Designing a minibinder against an HTH LytTR-type domain-containing protein

The target was an HTH LytTR-type domain-containing protein from Eubacteriales.

Target sequence: MIRYIALCGRDRQENSELLHSLAPLNKRVGLEFVFFDSSRTLLDEYNRGRRFDLILLDVGEDGSGLSAAIQLHRLHPAMSLILLASSEQWAIPGYRTRACGYLVRPFSGVALQEEVWLALTHCETPDFYYSFSSEEGTVQIKHSEIYYFESDVRRITLVGESASYQFSGQISQIAQQMEPFGFARTHKSYVVNLLHVENLFRDVLTLANGCQIPCSRMHHQEVARRIRDRQPSSELWAPPRC

Starting binder: MTPEEVLEEFFILNIKRQKKNGTSKDDAEEQLRQNMKHIPEDYEENEMFKKIKKVLEEEYKDR

Folding the sequences together gives this model.
Amino acid sequence: MIRYIALCGRDRQENSELLHSLAPLNKRVGLEFVFFDSSRTLLDEYNRGRRFDLILLDVGEDGSGLSAAIQLHRLHPAMSLILLASSEQWAIPGYRTRACGYLVRPFSGVALQEEVWLALTHCETPDFYYSFSSEEGTVQIKHSEIYYFESDVRRITLVGESASYQFSGQISQIAQQMEPFGFARTHKSYVVNLLHVENLFRDVLTLANGCQIPCSRMHHQEVARRIRDRQPSSELWAPPRC
Amino acid sequence: MTPEEVLEEFFILNIKRQKKNGTSKDDAEEQLRQNMKHIPEDYEENEMFKKIKKVLEEEYKDR
């Protein structure tokens, strides 16, 4: 799948250096760049309905890029944004733009790759929430924070990174709902987030938190296929925890 | 690889992906032209552009 990145900055030498630094990532995923000399032309495209998977936006010495970031956020609240700045002075105001990252020059190619990877995976992944009703009211949890769902009759246990939750539900409906988001039914009683799978050995999945989840014979071939087909990234490119 | 060779590879990979994903030849050419305007002139724009354009012609040749 091609990811569209808007780069809003006037420095052509820096543009070349950014592309050069992202070349290793472009080999793994398709990165199509659209360049803008000014935030005004970028906003004009947004007002015409154009959208991007990620925006790299130069803040400028006077912080004028922050105003543009706020306007872009109004037009596209789920926007992924990385601010490029010459100093830390805009870091606290930049946080208020909902930016996924903030890079101070000079930054390394590795730092850029990591921030771009986080923004392309984190903002896409964290923008999706699973919602359920519990005894404490309606709860929303990011898909990336979910390890797995387990059913016991009509009761579902959601095991997350920070907490576990219980609610009434059907594991088959959860499987169907979550399958497009990188979850798989591994057993009649389990739906697992494949993002967190470290190993499938025989009939057992081992997750990043050390949990061991059964993978039934009926599901084994499809689960194994989906694990092989996910991006074979090195440990260097693993997304950080939220 | 030189910085220029890295950029050539970057654009060539993207052309191949565009072709595979059904992007028209005209749209691929226009995107390439727009991108070249935003990188330094001190690259051999004519030479790099010529090499990339040749690959674009080959990828879009009917087989």
């Amino acid at each position: 799948m091609i990811r569209y990145i808007a780069l809003c900055g006037r420095d052509r030498q820096e543009n070349s250096e950014l592309l050069h630094s992202l070349a290793p990532l472009n080999k793994r995923v398709g990165l199509e760049f659209v360049f803008f000399d000014s935030s005004r032309t970028l906003l004009d495209e947004y007002n015409r309905g154009r959208r991007f998977d990620l925006i790299l936006l130069d803040v400028g010495e006077d912080g004028s890029g922050l105003s543009a970031a706020i306007q872009l956020h109004r037009l596209h609240p789920a926007m992924s944004l990385i601010l490029l700045a010459s100093s830390e002075q805009w870091a606290i105001p930049g946080y208020r733009t909902r930016a996924c990252g903030y890079l101070v020059r000079p930054f390394s190619g590795v730092a850029l790759q990591e921030e771009v990877w986080l923004a392309l995976t984190h903002c896409e992944t964290p923008d999706f929430y699973y919602s359920f009703s519990s005894e404490e009211g309606t709860v929303q949890i990011k898909h990336s924070e979910i390890y797995y769902f387990e059913s016991d009759v009509r009761r579902i246990t959601l095991v997350g990174e920070s907490a576990s939750y219980q609610f009434s539900g059907q594991i088959s409906q959860i499987a169907q709902q979550m399958e497009p988001f990188g979850f798989a039914r591994t057993h009649k009683s389990y739906v697992v987030n494949l993002l967190h799978v470290e190993n499938l050995f025989r009939d057992v999945l081992t997750l990043a938190n050390g949990c061991q989840i059964p993978c039934s014979r009926m599901h084994h071939q499809e689960v194994a296929r989906r694990i092989r087909d996910r991006q074979p990234s090195s440990e260097l490119w693993a997304p950080p925890r939220c | 690889m030189t910085p220029e060779e890295v950029l050539e590879e970057f654009f060539i990979l993207n052309i191949k992906r565009q072709k595979k994903n059904g992007t028209s030849k005209d749209d691929a050419e226009e995107q390439l032209r727009q991108n070249m305007k935003h990188i330094p002139e001190d690259y051999e724009e004519n030479e790099m552009f010529k090499k990339i354009k040749k690959v674009l012609e080959e990828e879009y040749k009917d087989r």

Every structure and binding outcome here was computed from models of the complex, and none was measured.

The first trial was Q31→R, in the binder's second helix, where glutamine hydrogen-bonded to the backbone of target F33. Predicted binding improved. The arginine formed a salt bridge with target E32, and pairing opposite charges was probably worth more than the neutral bond it replaced. This design became the incumbent, the best so far.

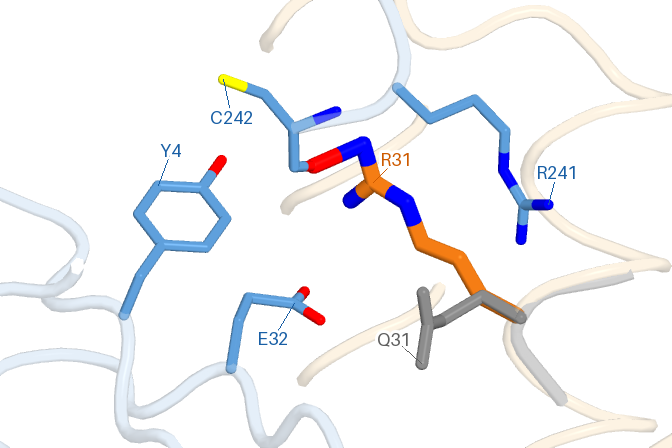
Q31→R near target E32 and Y4, with the old side chain gray, the new one orange and target residues blue. Dashes in these pictures mark polar contacts in a single prediction; the text follows the consensus of the predictions, so the two can differ.

Trial 2 combined P3→I and H38→R. P3, in the first helix, only grazed target H20, while H38, in the second, lay against target F35 and hydrogen-bonded to N15 and D37. The pair was predicted to be very harmful. I3 packed against target H20 and R38 made a salt bridge with D37, but binder L13 and P40 lost packing, which may have outweighed those gains.

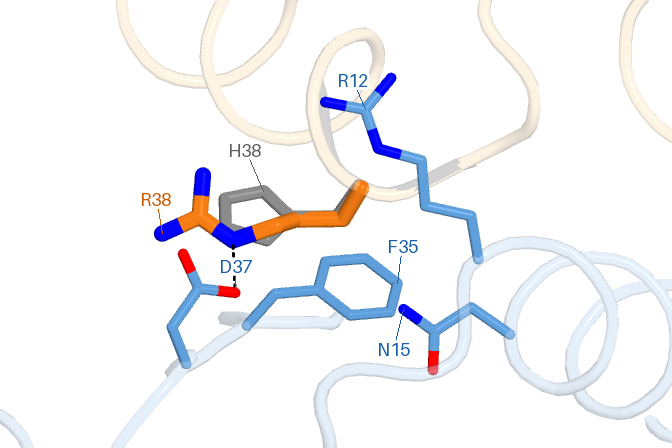
H38→R beside target N15, F35 and D37.

Trial 3 made P3→K, Q18→L and N35→T. Besides the glancing proline, these replaced a first-helix hydrogen bond to target E32 and a second-helix contact with target F35. Predicted binding was reduced. K3 reached target S16, E17 and H20, and T35 stayed on F35, but L18 found no lasting partner. Leucine cannot hydrogen-bond to a carboxylate, so it was a plausible culprit.

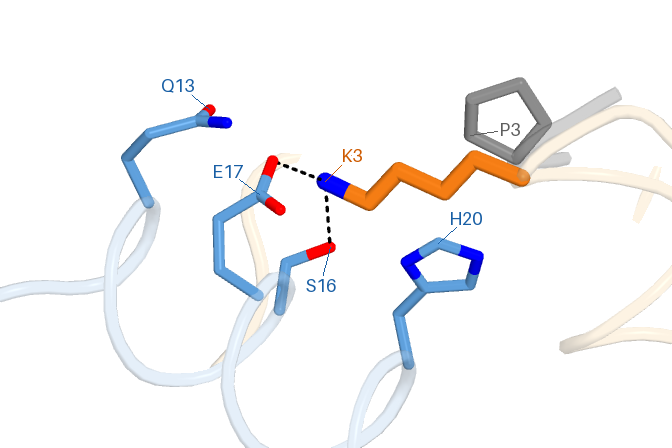
P3→K beside target S16, E17 and H20.

Trial 4 tested M36→F, at a second-helix position that hardly reached target R12. It was computed to be highly unfavorable, and no reliable complex emerged. So faint a contact could not explain this, though the rigid ring may have disturbed the binder's own packing.

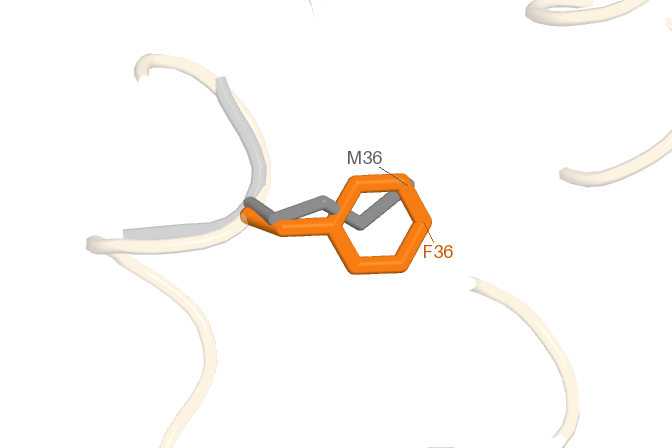
M36→F overlaid on the earlier pose, with no target residue close enough to draw.

Trial 5 brought together P3→L, N21→A and I39→K. P3 and N21 merely brushed target H20 and I2, while I39, in the loop after the second helix, rested on target S16 and bonded to R12 through its backbone. The variant was far inferior by the score, and its placement was uncertain. A lysine near target R12 might have been repelled, but no mutation was isolated.

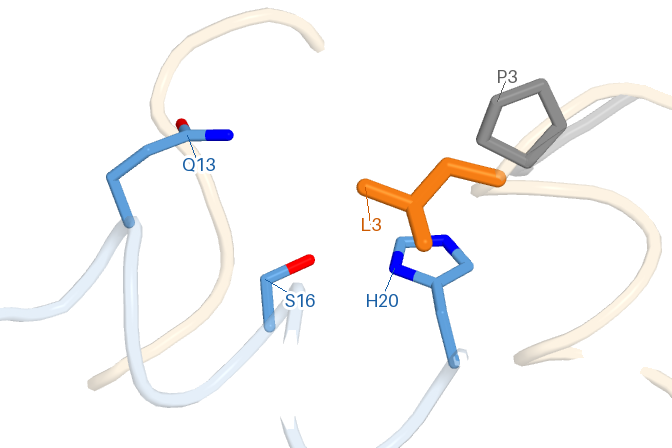
P3→L overlaid on the earlier pose near target Q13, S16 and H20.

Trial 6 paired F10→M with D42→G. F10, in the first helix, sat against target L19, A23, N26 and F33, whereas D42, in the loop, had no regular partner. The pair was predicted to be helpful. M10 covered the same largely hydrophobic patch, and binder E41 gained a hydrogen bond to target S16, although a few first-helix contacts lapsed. Flexible methionine may have fitted better, or glycine may have let the loop settle. Both mutations entered the incumbent.

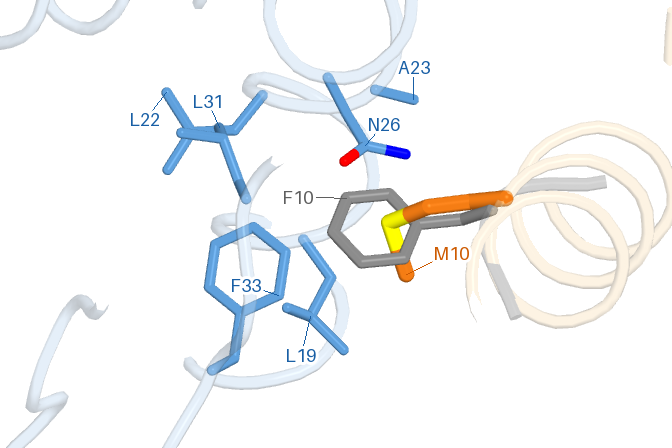
F10→M among target L19, A23, N26 and F33.

Trial 7 was P3→Y alone, again replacing the light touch on target H20. Predicted binding fell sharply. The tyrosine packed on target H20 and hydrogen-bonded to S16 and the backbone of E17, yet binder H38 and I39 lost their backbone bonds to target N15 and R12. The bulky ring seemed to win local contacts at the expense of that region.

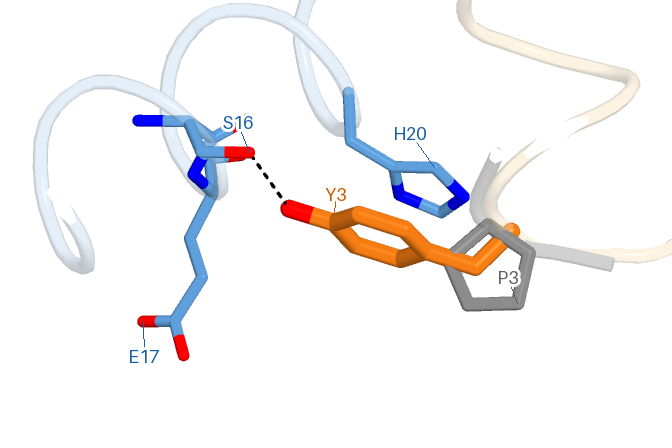
P3→Y beside target S16, E17 and H20.

Trial 8 introduced E30→F, H38→I and P40→N. E30, in the second helix, made no steady contact, H38 engaged target N15 and F35, and P40, in the loop, nestled against target R12, Q13 and S16. The set was computed to be strongly unfavorable, leaving no trustworthy pose. Replacing neighboring interface residues together may have undone their fit.

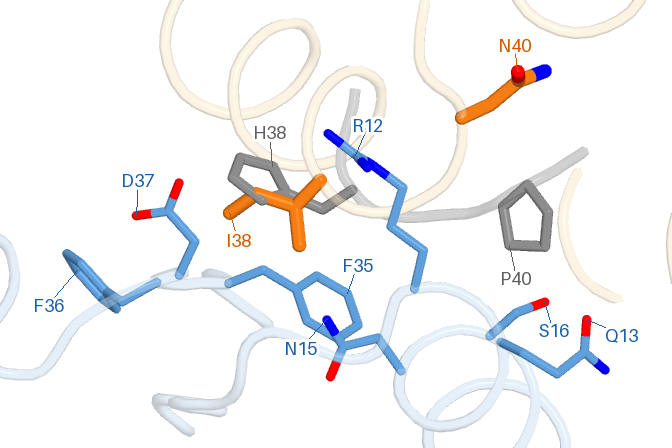
H38→I and P40→N near target R12, N15, S16 and F35.

Trial 9 combined I15→F, D27→E and H38→R. Of the old residues, only H38 consistently met the target, at N15 and F35. Predicted binding was greatly reduced, and the binder could not be placed with confidence. Every replacement of H38 had now accompanied a large loss, suggesting that its compact ring suited the site, though it was never changed alone.

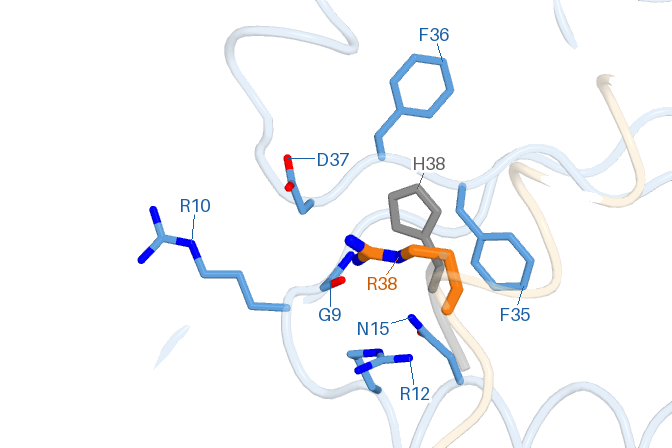
H38→R overlaid on the earlier pose near target N15, F35 and D37.

Trial 10 made E9→I, M10→E and E30→G. E9, in the first helix, formed a salt bridge with target K27, M10 covered the patch around target L19 and F33, and E30 had no stable partner. These were predicted to be severely harmful, with no dependable complex. Losing a charge pair, putting an acid on a greasy surface and loosening a helix with glycine could each have contributed.

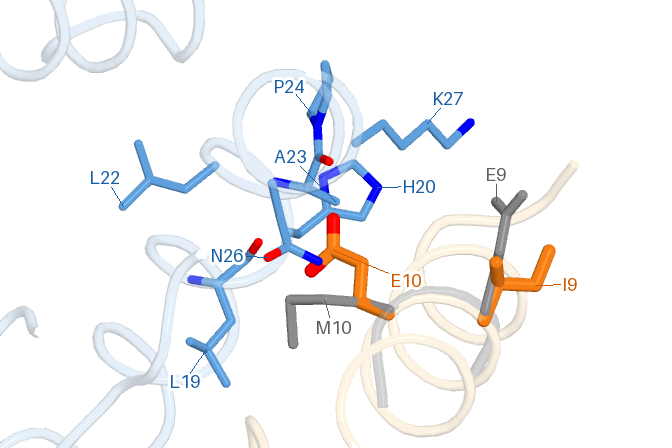
M10→E and E9→I overlaid on the earlier pose near target L19, A23 and K27.

Trial 11 changed only N35→Q, where the asparagine leaned on target F35. By the score, this was much inferior. Glutamine kept that contact and added a hydrogen bond to the backbone of target F33, but binder I39 lost its bond to target R12. The longer side chain may have nudged the loop out of position.

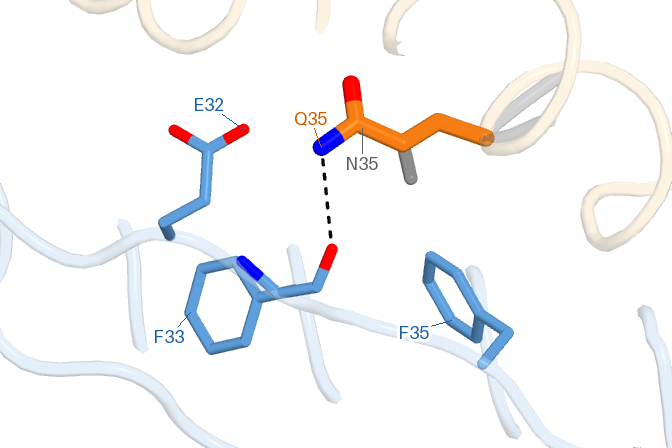
N35→Q beside target E32, F33 and F35.

Trial 12 applied P3→T, N35→V and I39→T to residues that met target H20, F35 and the R12 to S16 stretch, respectively. Predicted binding dropped steeply. The binder shifted: T3 hydrogen-bonded to target H20, V35 moved onto E32, T39 scarcely reached F35, and the contacts with target K27 disappeared. The smaller residue at binder position 39 may have failed to anchor the loop.

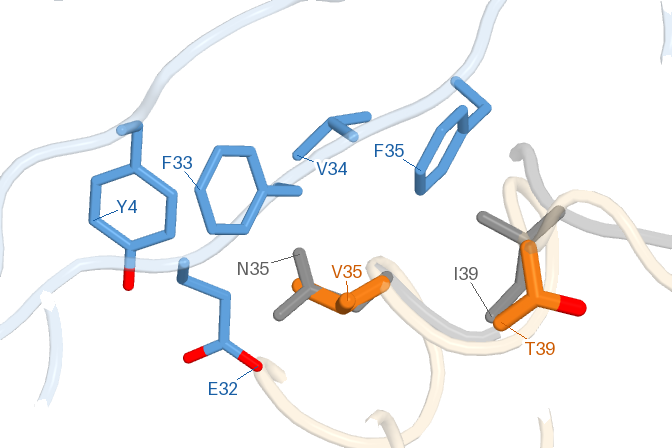
I39→T and N35→V near target E32, F33 and F35, with the old binder overlaid.

Trial 13 joined R17→E with P40→S. R17, in the first helix, hydrogen-bonded to the side chain and backbone of target N26 and packed on G30, while P40 lay against target R12, Q13 and S16. The combination was computed to be very unfavorable. Binder E17 touched only target I2, S40 barely met R12, and other loop bonds were lost. Glutamate presumably lacked arginine's reach and hydrogen-bond donors, and serine lacked proline's packing surface.

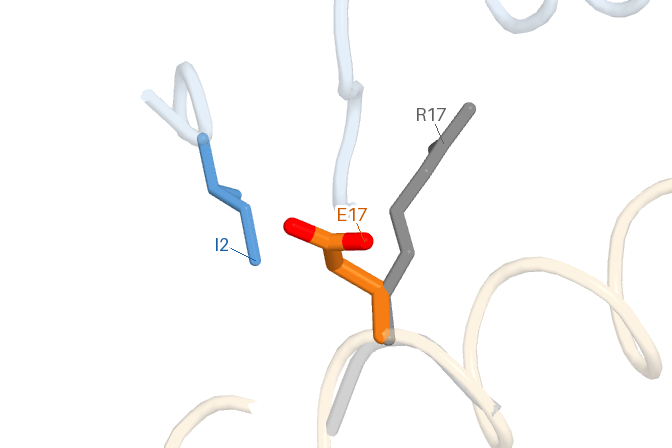
R17→E near target I2, with the old binder overlaid.

Trial 14 made P3→K, D26→K and N35→T. P3 still skimmed target H20, D26 in the second helix had no persistent contact, and N35 rested on target F35. The variant was superior by the score and became the incumbent. K3 formed a salt bridge with target E17, hydrogen-bonded to S16 and packed on S16 and H20. T35 stayed on target F35, and K26 remained unengaged. The new charge pair was the likeliest benefit, though it was not isolated. Since trial 3 also carried K3 and T35, suspicion for that loss fell further on Q18→L, although the backgrounds differed too.

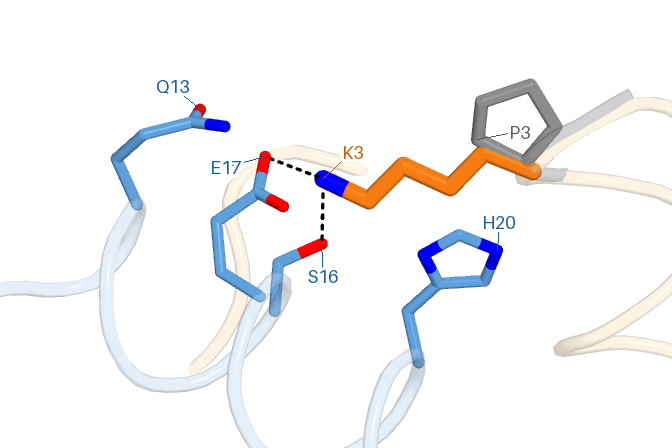
P3→K with target Q13, S16, E17 and H20.

Trial 15 tested R17→S alone, at the arginine that held target N26 and G30. Predicted binding was much reduced. Serine only grazed target I2, and the salt bridge between binder R31 and target E32 vanished as well. Like glutamate before it, serine was apparently unable to stand in for a long hydrogen-bond donor.

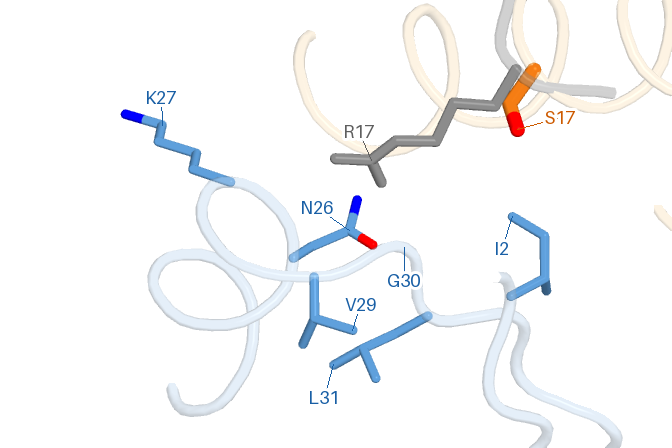
R17→S near target I2, N26 and G30.

Trial 16 combined E9→D, M10→Y and Q18→I, whose old residues engaged target K27, the patch around L19, and E32, respectively. The set was predicted to be harmful. D9 kept the salt bridge, and Y10 kept the packing while hydrogen-bonding to the backbone of target F33, but I18 hardly touched E32. As in trial 3, losing the glutamine's hydrogen bond was a likely cost.

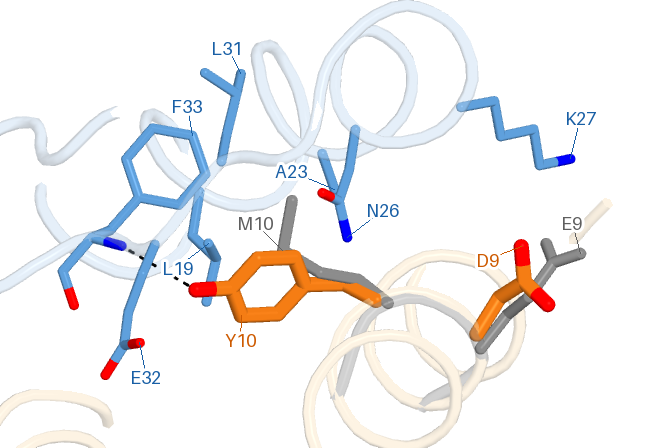
M10→Y and E9→D near target L19, K27 and F33, with the old binder overlaid.

Trial 17 made M10→I, Q34→N and E41→S. M10 spanned target L19, A23, N26 and F33, Q34 in the second helix brushed target F35, and E41 hydrogen-bonded to target S16. The computed outcome was strongly unfavorable. N34 gained a backbone partner in target F35, but I10 lost L19 and F33, and S41 let go of S16. Binder R31 also left target E32 and ended up near the like-charged R50. Short, branched isoleucine probably could not span the patch, though the other mutations may have shared the blame.

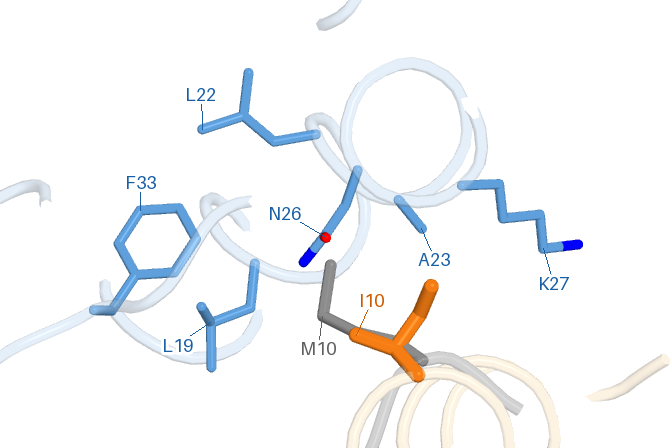
M10→I among target L19, A23, N26 and F33.

The design from trial 14 was the best overall, carrying P3→K, F10→M, D26→K, Q31→R, N35→T and D42→G. Its predicted binding was greatly improved over the start, and its interface was modeled with confidence.

Final binder: MTKEEVLEEMFILNIKRQKKNGTSKKDAEERLRQTMKHIPEGYEENEMFKKIKKVLEEEYKDR

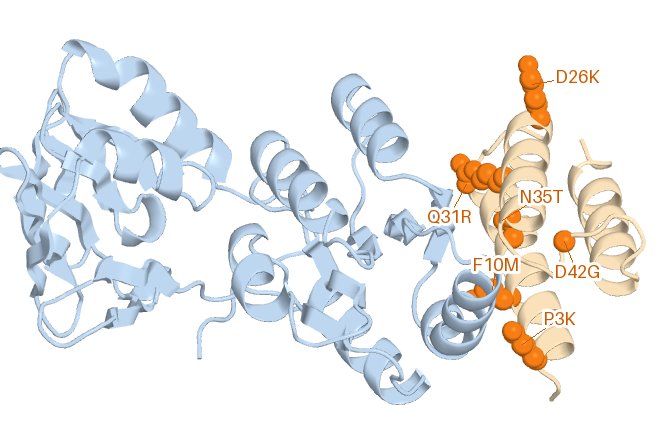
The final complex, with the target pale blue, the binder pale orange and side chains that differ from the start as orange spheres.

For this target, the predictions favored a hydrophobic center with polar partners around it. Binder V6, L7, M10 and F11 covered the surface around target L19 and H20, with position 10 needing enough reach to meet target F33. Around them, the preferred charge pairs were binder K3 with target E17, binder E9 with target K27, and binder R31 with target E32. Binder N14 and R17 hydrogen-bonded to target N26, and binder Q18 to target E32. A small residue such as threonine at binder position 35 suited target F35, while binder K37 through E41, with H38, I39 and P40 intact, held the target's R12 to S16 stretch.

The predictions argued against an aromatic ring at binder position 3 or 36, glutamine at 35 and shortening R17. Less directly, they disfavored a hydrophobic residue at 18, an acid or branched side chain at 10, and changes to 38 through 40. A new contact was seldom worth having when established ones were lost elsewhere.